# Shaping a nanobody against a PE family protein

The target is a PE family protein from Actinomycetes: MAEPSAAFPRIPQELALQVKAQIESLMEHATVAANQGLAAVEEVVMSGAHSGAAAVVSQQKAVEINTDLMKVINGCTNLAHKLGVSVAQFAQHDADATSQLQSISPL

The starting nanobody, numbered sequentially along its chain: QWQLVESGGGLVQAGGSLRLSCTASGFTVSTVAMGWYRQTAGNEREWVAFISSRGFLRYADSVKGRFTISRDNAKNTVYLQMNSLKPEDTAVYYCAARRLGTTSLSWGQGTPVTVSS

Predicted starting complex, target first:
Amino acid sequence: MAEPSAAFPRIPQELALQVKAQIESLMEHATVAANQGLAAVEEVVMSGAHSGAAAVVSQQKAVEINTDLMKVINGCTNLAHKLGVSVAQFAQHDADATSQLQSISPL
Amino acid sequence: QWQLVESGGGLVQAGGSLRLSCTASGFTVSTVAMGWYRQTAGNEREWVAFISSRGFLRYADSVKGRFTISRDNAKNTVYLQMNSLKPEDTAVYYCAARRLGTTSLSWGQGTPVTVSS
């Protein structure tokens, strides 16, 4: 009697790959949004509507926020990568288990 | 130390083209937001185009589709390609940058552009 690896991991593998793809897509959009947000502050500062000490603080804070957002985005992207690695390792383990079961039960 | 030098202005006929250059020294153009402004006698400087530190581009409605801002990091230079020029584009064109940690914009000395009909 073998643990039928195909029955257990197939449904989770498809869902995991869908989640991975969704995270990657969301992080690409989040990167664009984060950089557009910095650009918007830069545009306001460049227009002259925001000057003096307030402009210095606003621009510096916007760069800090962009940096922090990029750290979160990179963390989520790394999570998606780790999910893909886990799916691939599980698929390899499943293939190995199937091969071993076939060699044991030629009867 | 921090300087912006504009060049490329001149006299051109309506419908013609000019390419303005803004070469920076003392800082790297790819690290800051930069823009082009223009001014006619007796009027305030009018924003024309902007390039963000992240490469996003914005244009005033009056120049959209005719002007293109770009950046060459190797030459530390920002360009304004002006096509389909009209007499109302006649002005002194200024390059500007916002240096992080400063209270005001850094300006060049300007380059005059005259578009004749």
């Amino acid at each position: 009697m073998a643990e039928p690896s195909a029955a257990f991991p197939r449904i989770p593998q498809e869902l995991a790959l869908q989640v991975k793809a969704q995270i990657e897509s969301l992080m690409e959009h989040a990167t664009v949004a984060a950089n557009q947000g910095l650009a918007a502050v830069e545009e306001v500062v460049m227009s002259g509507a925001h000057s003096g000490a307030a402009a210095v603080v606003s621009q510096q804070k916007a760069v800090e926020i962009n940096t922090d957002l990029m750290k979160v985005i990179n963390g989520c992207t790394n999570l998606a990568h780790k999910l893909g690695v886990s799916v691939a390792q599980f698929a390899q383990h499943d293939a190995d288990a199937t091969s071993q079961l076939q060699s044991i039960s030629p009867l | 130390q921090w300087q912006l030098v504009e060049s490329g202005g001149g006299l051109v006929q309506a419908g013609g083209s000019l390419r303005l250059s803004c070469t920076a020294s003392g800082f790297t153009v790819s690290t800051v937001a930069m823009g082009w402004y223009r001014q006619t006698a007796g009027n305030e400087r009018e924003w024309v185009a902007f390039i963000s530190s992240r490469g996003f581009l914005r244009y005033a409605d009056s120049v959209k589709g005719r002007f293109t801002i770009s950046r060459d990091n190797a030459k530390n230079t920002v360009y304004l390609q002006m096509n389909s020029l009209k007499p109302e584009d006649t002005a002194v064109y200024y390059c500007a940058a916002r240096r992080l940690g400063t209270t005001s914009l850094s300006w060049g000395q300007g380059t005059p552009v005259t578009v004749s009909s």

All structures and outcomes here are computed rather than measured, with each change in binding reflecting how a structure prediction rates that variant's interface.

## Across the three binding loops

Round 1. What happens when the nanobody takes four mutations at once: M34V in CDR1, R54T in CDR2, and L100Q and T103L in CDR3?

Result: The variant ranks worse, so the starting design remains the parent sequence, the best design so far. In the parent, binder R54 lies against target N35 and L38 and hydrogen-bonds to N66, while binder M34 only grazes target M46. Binder L100 meets target Q59 and Q60, and binder T103 meets target G52 and V56. The variant cannot be placed reliably on the target, and no single mutation can be blamed.

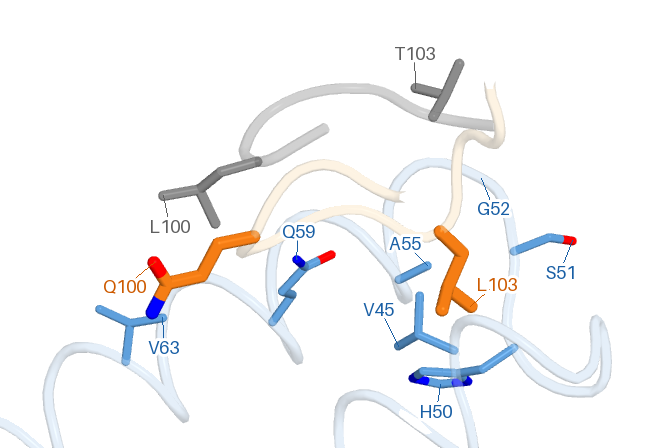
T103L and L100Q laid onto the parent's pose near target G52, A55 and Q59, with old side chains gray, new ones orange and target residues blue. In every panel, a dashed line is a polar contact in that particular model; a bond that most other predictions lack is treated as absent in the text.

Round 2. How does S53H fare, putting an imidazole ring in place of a small hydroxyl side chain in CDR2?

Result: The modelled interface deteriorates. Binder S53 hydrogen-bonds to target E42 through both its backbone and its side chain, whereas the histidine variant has no dependable pose. The larger ring probably cannot reproduce serine's close fit to the carboxylate.

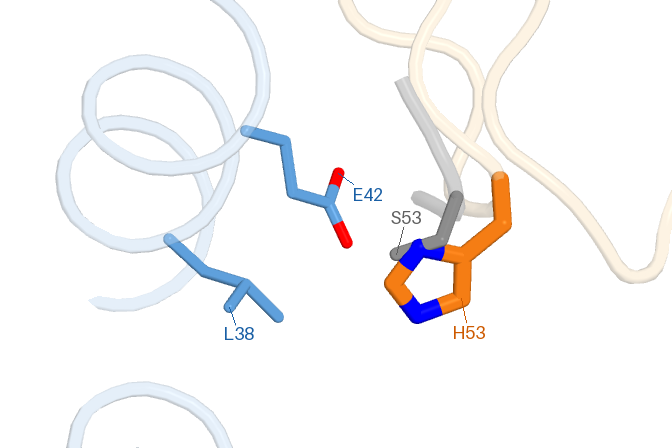
S53H beside target L38 and E42.

Round 3. What does a longer, less polar side chain do in CDR3, with T103M?

Result: The mutation is predicted to be harmless but no gain, and the parent keeps threonine. Methionine preserves the contacts with target G52 and V56, reaches target A53, and adds a hydrogen bond between its backbone and that of G52. Meanwhile, binder Y37 loses its packing against target M46, which may offset these additions.

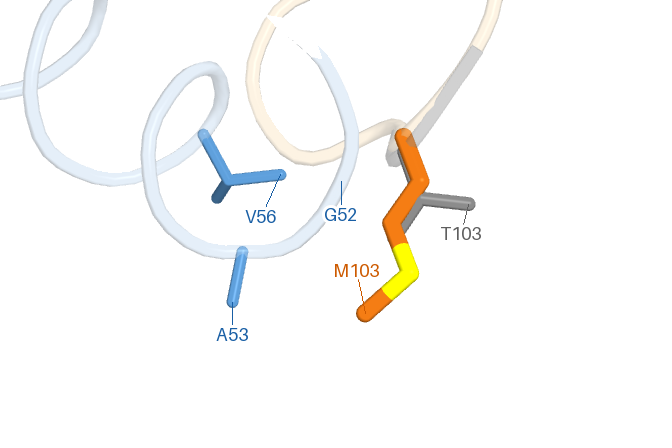
T103M with target G52, A53 and V56.

## CDR2 and its surroundings

Round 4. What if R54G removes the side chain from this CDR2 position altogether?

Result: The calculation disfavors it. Arginine offers a long stem to target N35 and L38 and a hydrogen-bonding tip to target N66. Glycine can supply neither, and the variant finds no convincing placement. The missing side chain is the likely cause, although a more flexible loop could contribute.

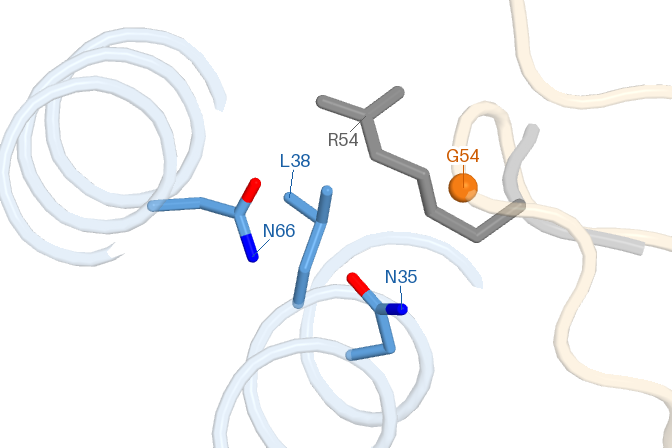
R54G near target N35, L38 and N66.

Round 5. Two residues away, how does the interface respond to the long, positive side chain of S52K?

Result: Lysine is predicted to be harmful. Binder S52 sits against A39 on a target helix, and with lysine the binding arrangement becomes uncertain. A plausible reading is that this close approach leaves little room for a long, charged group.

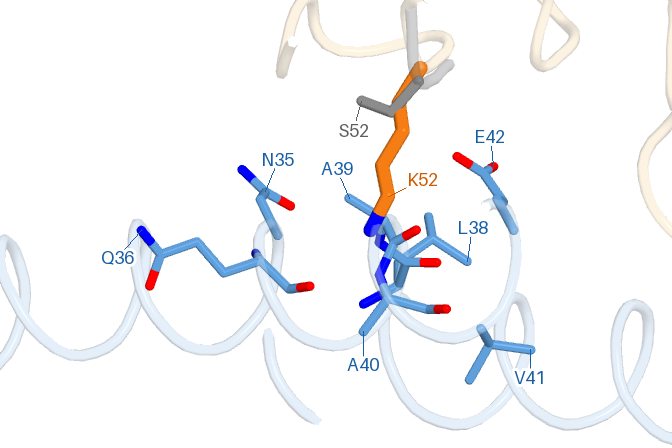
S52K laid onto the parent's pose, with target residues including N35, A39 and E42.

Round 6. What comes of combining G35F in CDR1, R58K in CDR2, and L100N and L105V in CDR3?

Result: This set ranks worse and is dropped. In the parent, binder G35 brushes target M46 and binder L105 rests on it, binder R58 forms a salt bridge with target E43, and binder L100 touches target Q59 and Q60. The variant has no trustworthy pose to compare. Crowding near M46, altered salt bridge geometry and lost leucine packing are all possible, but this round cannot separate them.

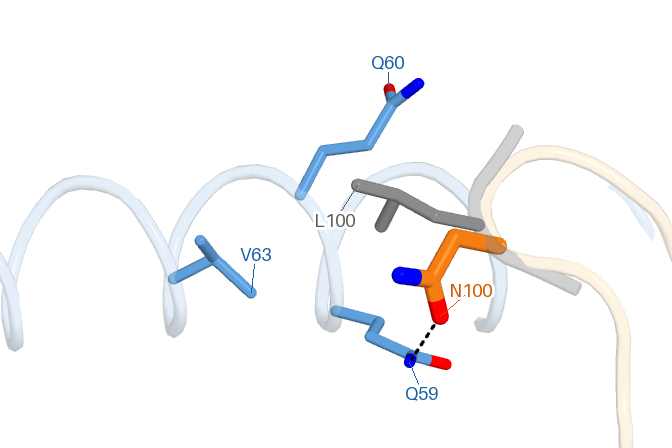
L100N near target Q59, Q60 and V63.

Round 7. Back in CDR2, what is the effect of S52A, which removes just a hydroxyl group?

Result: The modelled interface improves, and S52A enters the parent sequence. Alanine touches target A39, as serine does. Elsewhere, binder R98 gains contact with target M46 and a hydrogen bond from its own backbone to target Q59, while binder Y37 stops packing against M46. Taken with the lysine result, this suggests that a small, nonpolar side chain best suits the methyl group of A39.

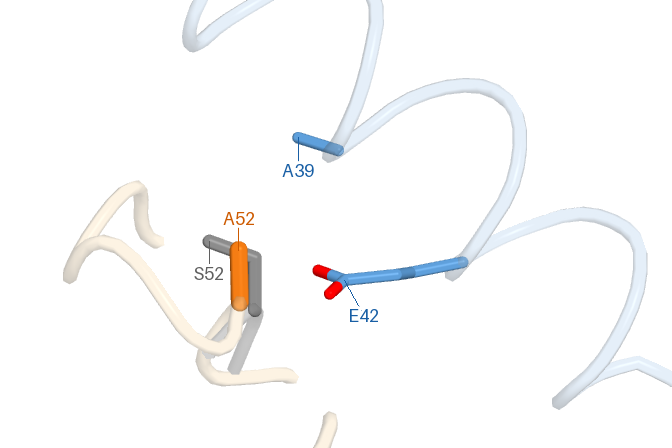
S52A beside target A39 and E42.

Round 8. How does F56D rank, exchanging an aromatic ring in CDR2 for a short, acidic side chain?

Result: It ranks about level with the parent, which retains F56. Both phenylalanine and aspartate contact target A39. Since such different side chains give similar outcomes, the ring seems to contribute little here.

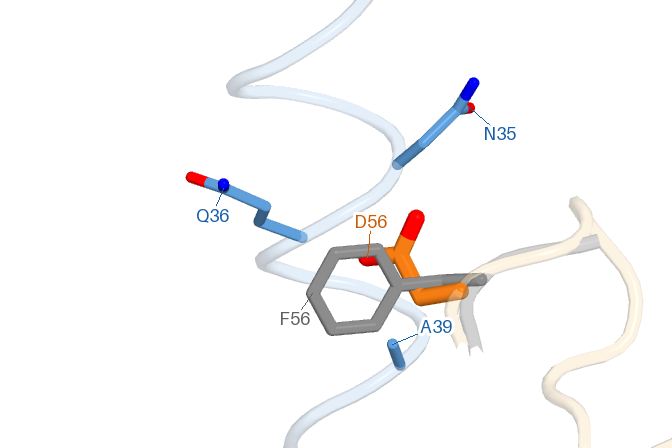
F56D with target N35, Q36 and A39.

Round 9. What does a branched hydrocarbon do in CDR2, with S53I?

Result: The calculation strongly disfavors it, and no reliable pose emerges. Isoleucine has no hydroxyl to replace serine's side-chain hydrogen bond to target E42, and its bulk may disturb the backbone bond too. Both replacements at this position point to a need for a small hydrogen-bond donor.

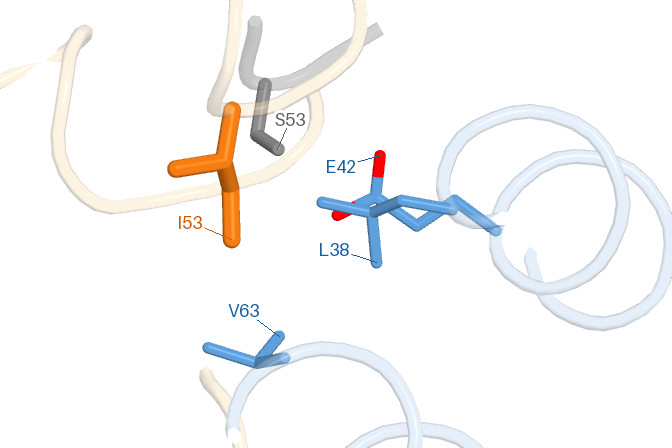
S53I near target L38, E42 and V63.

## CDR1 and CDR3 around target M46 and Q59

Round 10. What follows when A33P puts a proline ring into CDR1?

Result: The variant ranks better, and P33 joins A52 in the parent sequence. Proline lies against target E42 and M46, just as alanine does, so the contacts alone do not explain the gain. Its ring may fill the space more closely or hold the loop in a suitable shape.

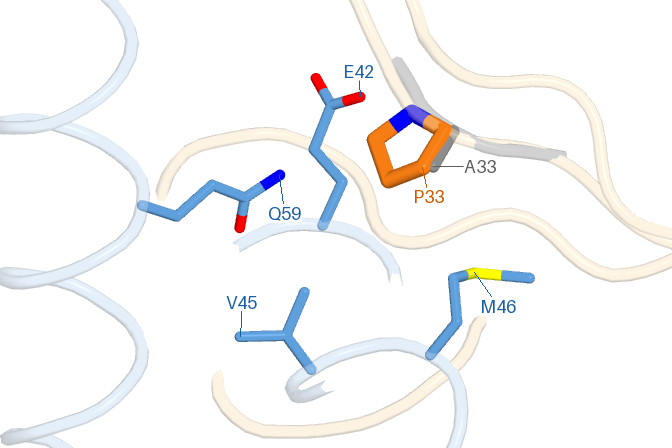
A33P with target E42, V45, M46 and Q59.

Round 11. In CDR3, how does R98F fare, trading a positive charge for an aromatic ring?

Result: The modelled interface deteriorates sharply. Binder R98 rests against target V45 and hydrogen-bonds to its backbone, while its own backbone bonds to target Q59. Phenylalanine touches target V45, M46, A49 and Q59 but makes neither bond.

The effects spread. Binder Y37 and R45 gain contacts with target H50, and binder L100 with target Q60, but Y37 loses its hydrogen bond to the backbone of target M46, and binder T103 leaves target G52. In this parent, the new packing apparently cannot repay the losses.

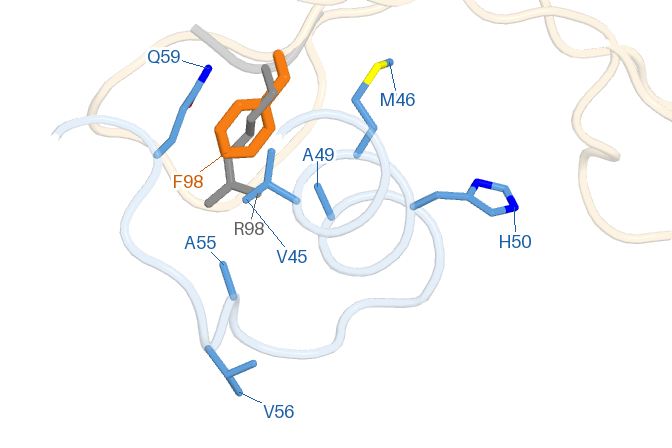
R98F among target residues including V45, M46, A49, H50 and Q59.

Round 12. What about a proline in CDR3, through L100P?

Result: This mutation is predicted to be harmful, so leucine stays. Binder L100 leans on target Q59, whereas the proline keeps no consistent contact with the target. With the rest of the loop unchanged, the shorter, more rigid residue seems to give up packing without replacing it.

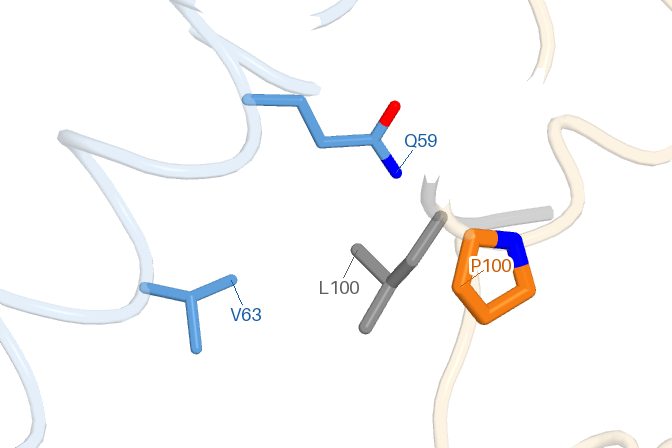
L100P near target Q59 and V63.

Round 13. How does the largest aromatic side chain behave in CDR3, with R98W?

Result: It ranks far worse than the parent. Tryptophan contacts target E42, V45, A55 and Q59 but lacks arginine's hydrogen bonds to V45 and Q59. Binder T103 also loses its backbone bond with target G52. New contacts do appear, from binder Y37, W47 and G101 to target M46, S47 and Q59 respectively, yet they apparently fail to compensate. Touching more of the target need not improve the predicted fit.

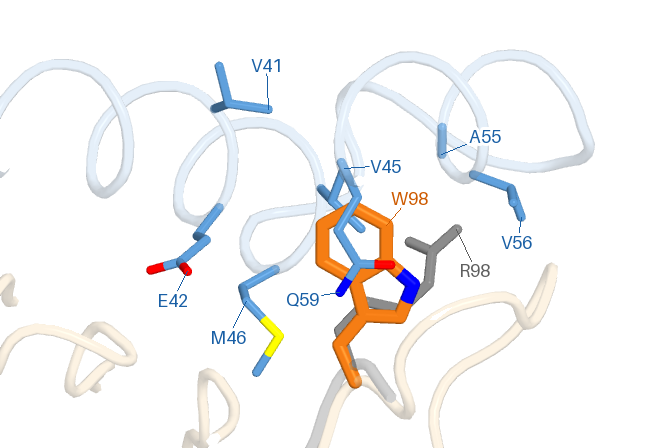
R98W among target residues including E42, V45, A55 and Q59.

Round 14. What happens when F56D in CDR2 is combined with R98F, L100P and G101L in CDR3?

Result: The combination is favored by the calculation, and all four mutations pass into the parent sequence. Binder D56 keeps the contact with target A39 and adds N35. Binder F98 again trades arginine's hydrogen bonds for packing against target V45, M46, A49 and Q59. Binder P100 now meets target Q60 in place of leucine's Q59, while binder L101 only skims Q60, much as glycine skims target V56 and Q60.

Binder P33 also reaches target Q59, and framework residues Y37 and R45 engage target H50. The hydrogen bond from Y37 to target M46 is lost, as are the contacts of binder T103 with target G52.

Tried singly, F56D changes little, R98F ranks far worse and L100P ranks worse, while G101L has no separate test. Perhaps the changes at positions 100 and 101 reshape the loop to suit phenylalanine, but this round credits only the combination.

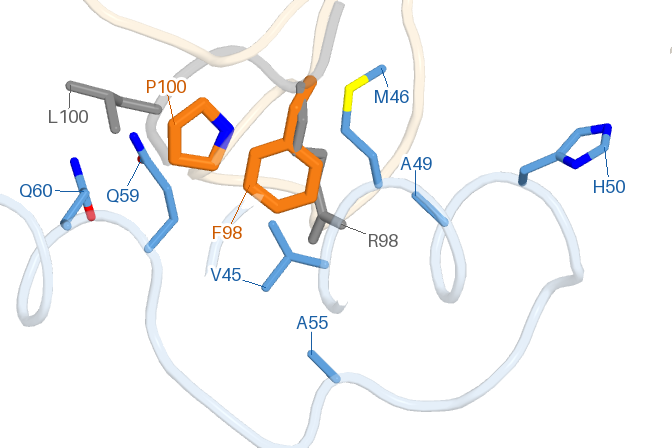
R98F and L100P with target residues including M46, A49, H50, Q59 and Q60.

## Along the target helices

Round 15. What does R58Y do, placing a tyrosine in CDR2 opposite target E43?

Result: The mutation is predicted to be very harmful. Arginine both lies against E43 and forms a salt bridge with it. Tyrosine touches target A39 and E43 but has no positive charge, and binder W107 also loses contact with target H50. The charge pair probably matters more here than simple packing.

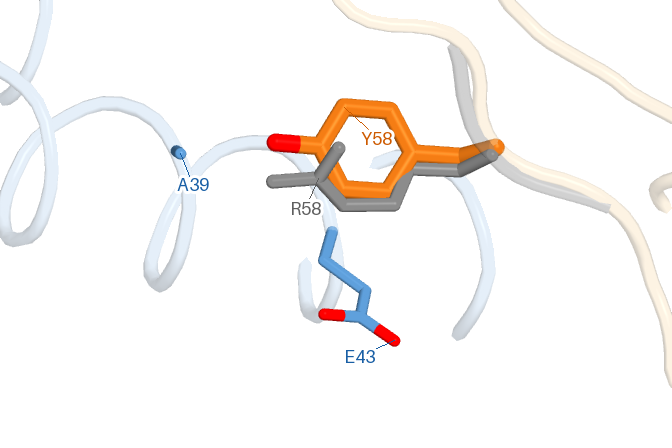
R58Y near target A39 and E43, with the old binder laid onto the new pose.

Round 16. How does F98R rank, returning arginine to the altered CDR3?

Result: It ranks worse, and F98 stays. Arginine recovers its hydrogen bond to the backbone of target V45 but gives up phenylalanine's contacts with target M46, A49 and Q59. Binder Y37 and T103 regain their bonds to target M46 and G52, while binder Y37 and R45 let go of target H50, and binder P33 of target Q59. The preference seen in round 11 is reversed, so the better residue at position 98 appears to depend on the accompanying mutations.

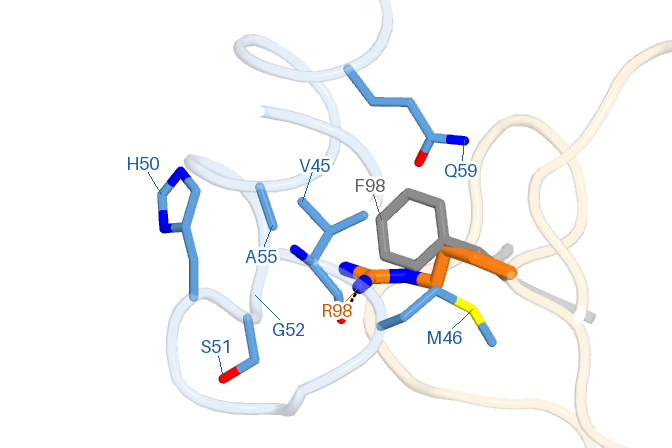
F98R with target residues including V45, M46, H50, G52 and Q59.

Round 17. And what if P33A returns alanine to CDR1?

Result: The modelled interface deteriorates greatly. Alanine still touches target E42 and M46 but misses Q59, and the nanobody shifts on the target. Binder Y37 and R45 lose target H50, and binder F50 loses target E42. In exchange, Y37 bonds to the backbone of target M46, and binder W47 and F98 reach target S47 and E42 respectively. Together with round 10, this suggests that proline helps set how the whole nanobody sits.

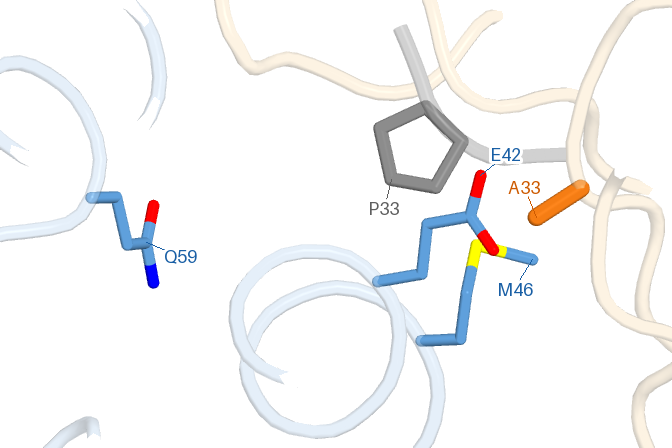
P33A beside target E42, M46 and Q59.

Round 18. What is the joint effect of R54Q in CDR2 with F98H, P100L and T103S in CDR3?

Result: The set is heavily disfavored by the calculation, and the parent stands. There, binder R54 contacts target N35 and L38 and hydrogen-bonds to N66 and T67, while binder F98 covers the patch around target M46. Binder P100 and T103 touch target Q60 and A55 respectively. Glutamine's shorter reach and histidine's polarity could both matter, but with four mutations and no credible pose, the cause stays open.

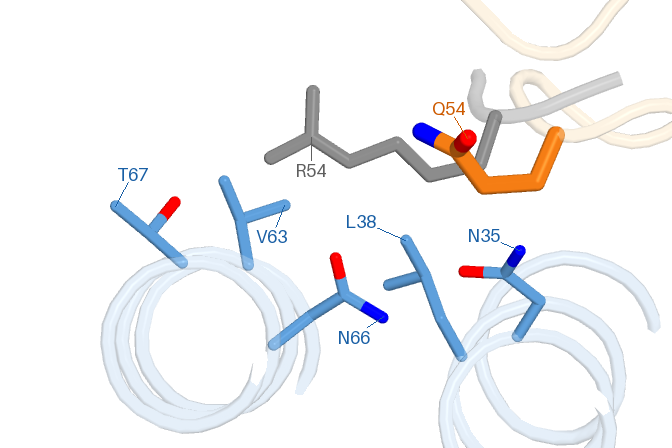
R54Q with target N35, L38, V63, N66 and T67.

## The whole interface

The best design is the one from round 14, carrying A33P, S52A, F56D, R98F, L100P and G101L. It ranks far better than the start, and its interface is predicted with moderate confidence.

Its sequence: QWQLVESGGGLVQAGGSLRLSCTASGFTVSTVPMGWYRQTAGNEREWVAFIASRGDLRYADSVKGRFTISRDNAKNTVYLQMNSLKPEDTAVYYCAAFRPLTTSLSWGQGTPVTVSS

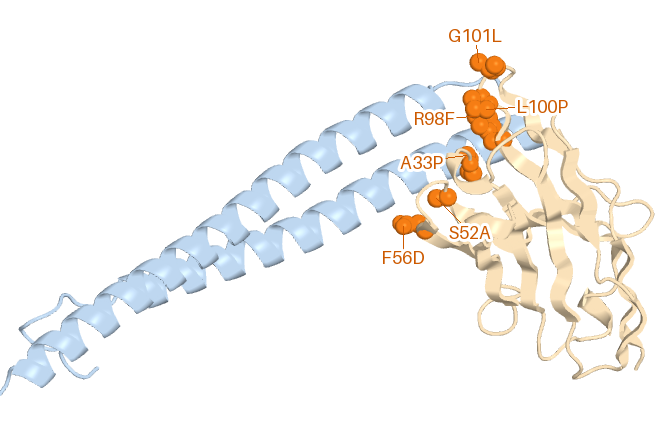
The whole final complex, with the target pale blue, the binder pale orange and the side chains that differ from the start as orange spheres.

So what does this target want from a binder? In CDR2, the predictions favor a small, nonpolar residue at position 52 against target A39, and serine at 53 to hydrogen-bond with target E42. They favor arginine at 54, reaching target N66 and T67, and at 58, pairing with target E43. Binder position 56 is more permissive, accepting phenylalanine or aspartate.

Around target M46, they favor proline at binder position 33, with binder F50 and L105 also covering the methionine in the model. Phenylalanine at 98 is preferred only in the company of binder D56, P100 and L101. In that arrangement, the binder's framework residues Y37, R45 and W107 meet target H50, though none is tested by mutation.

The predictions argue against bulky side chains at binder positions 52 and 53, against giving up the arginines at 54 and 58 or the proline at 33, and against putting an aromatic residue at 98 or proline at 100 alone into the original CDR3.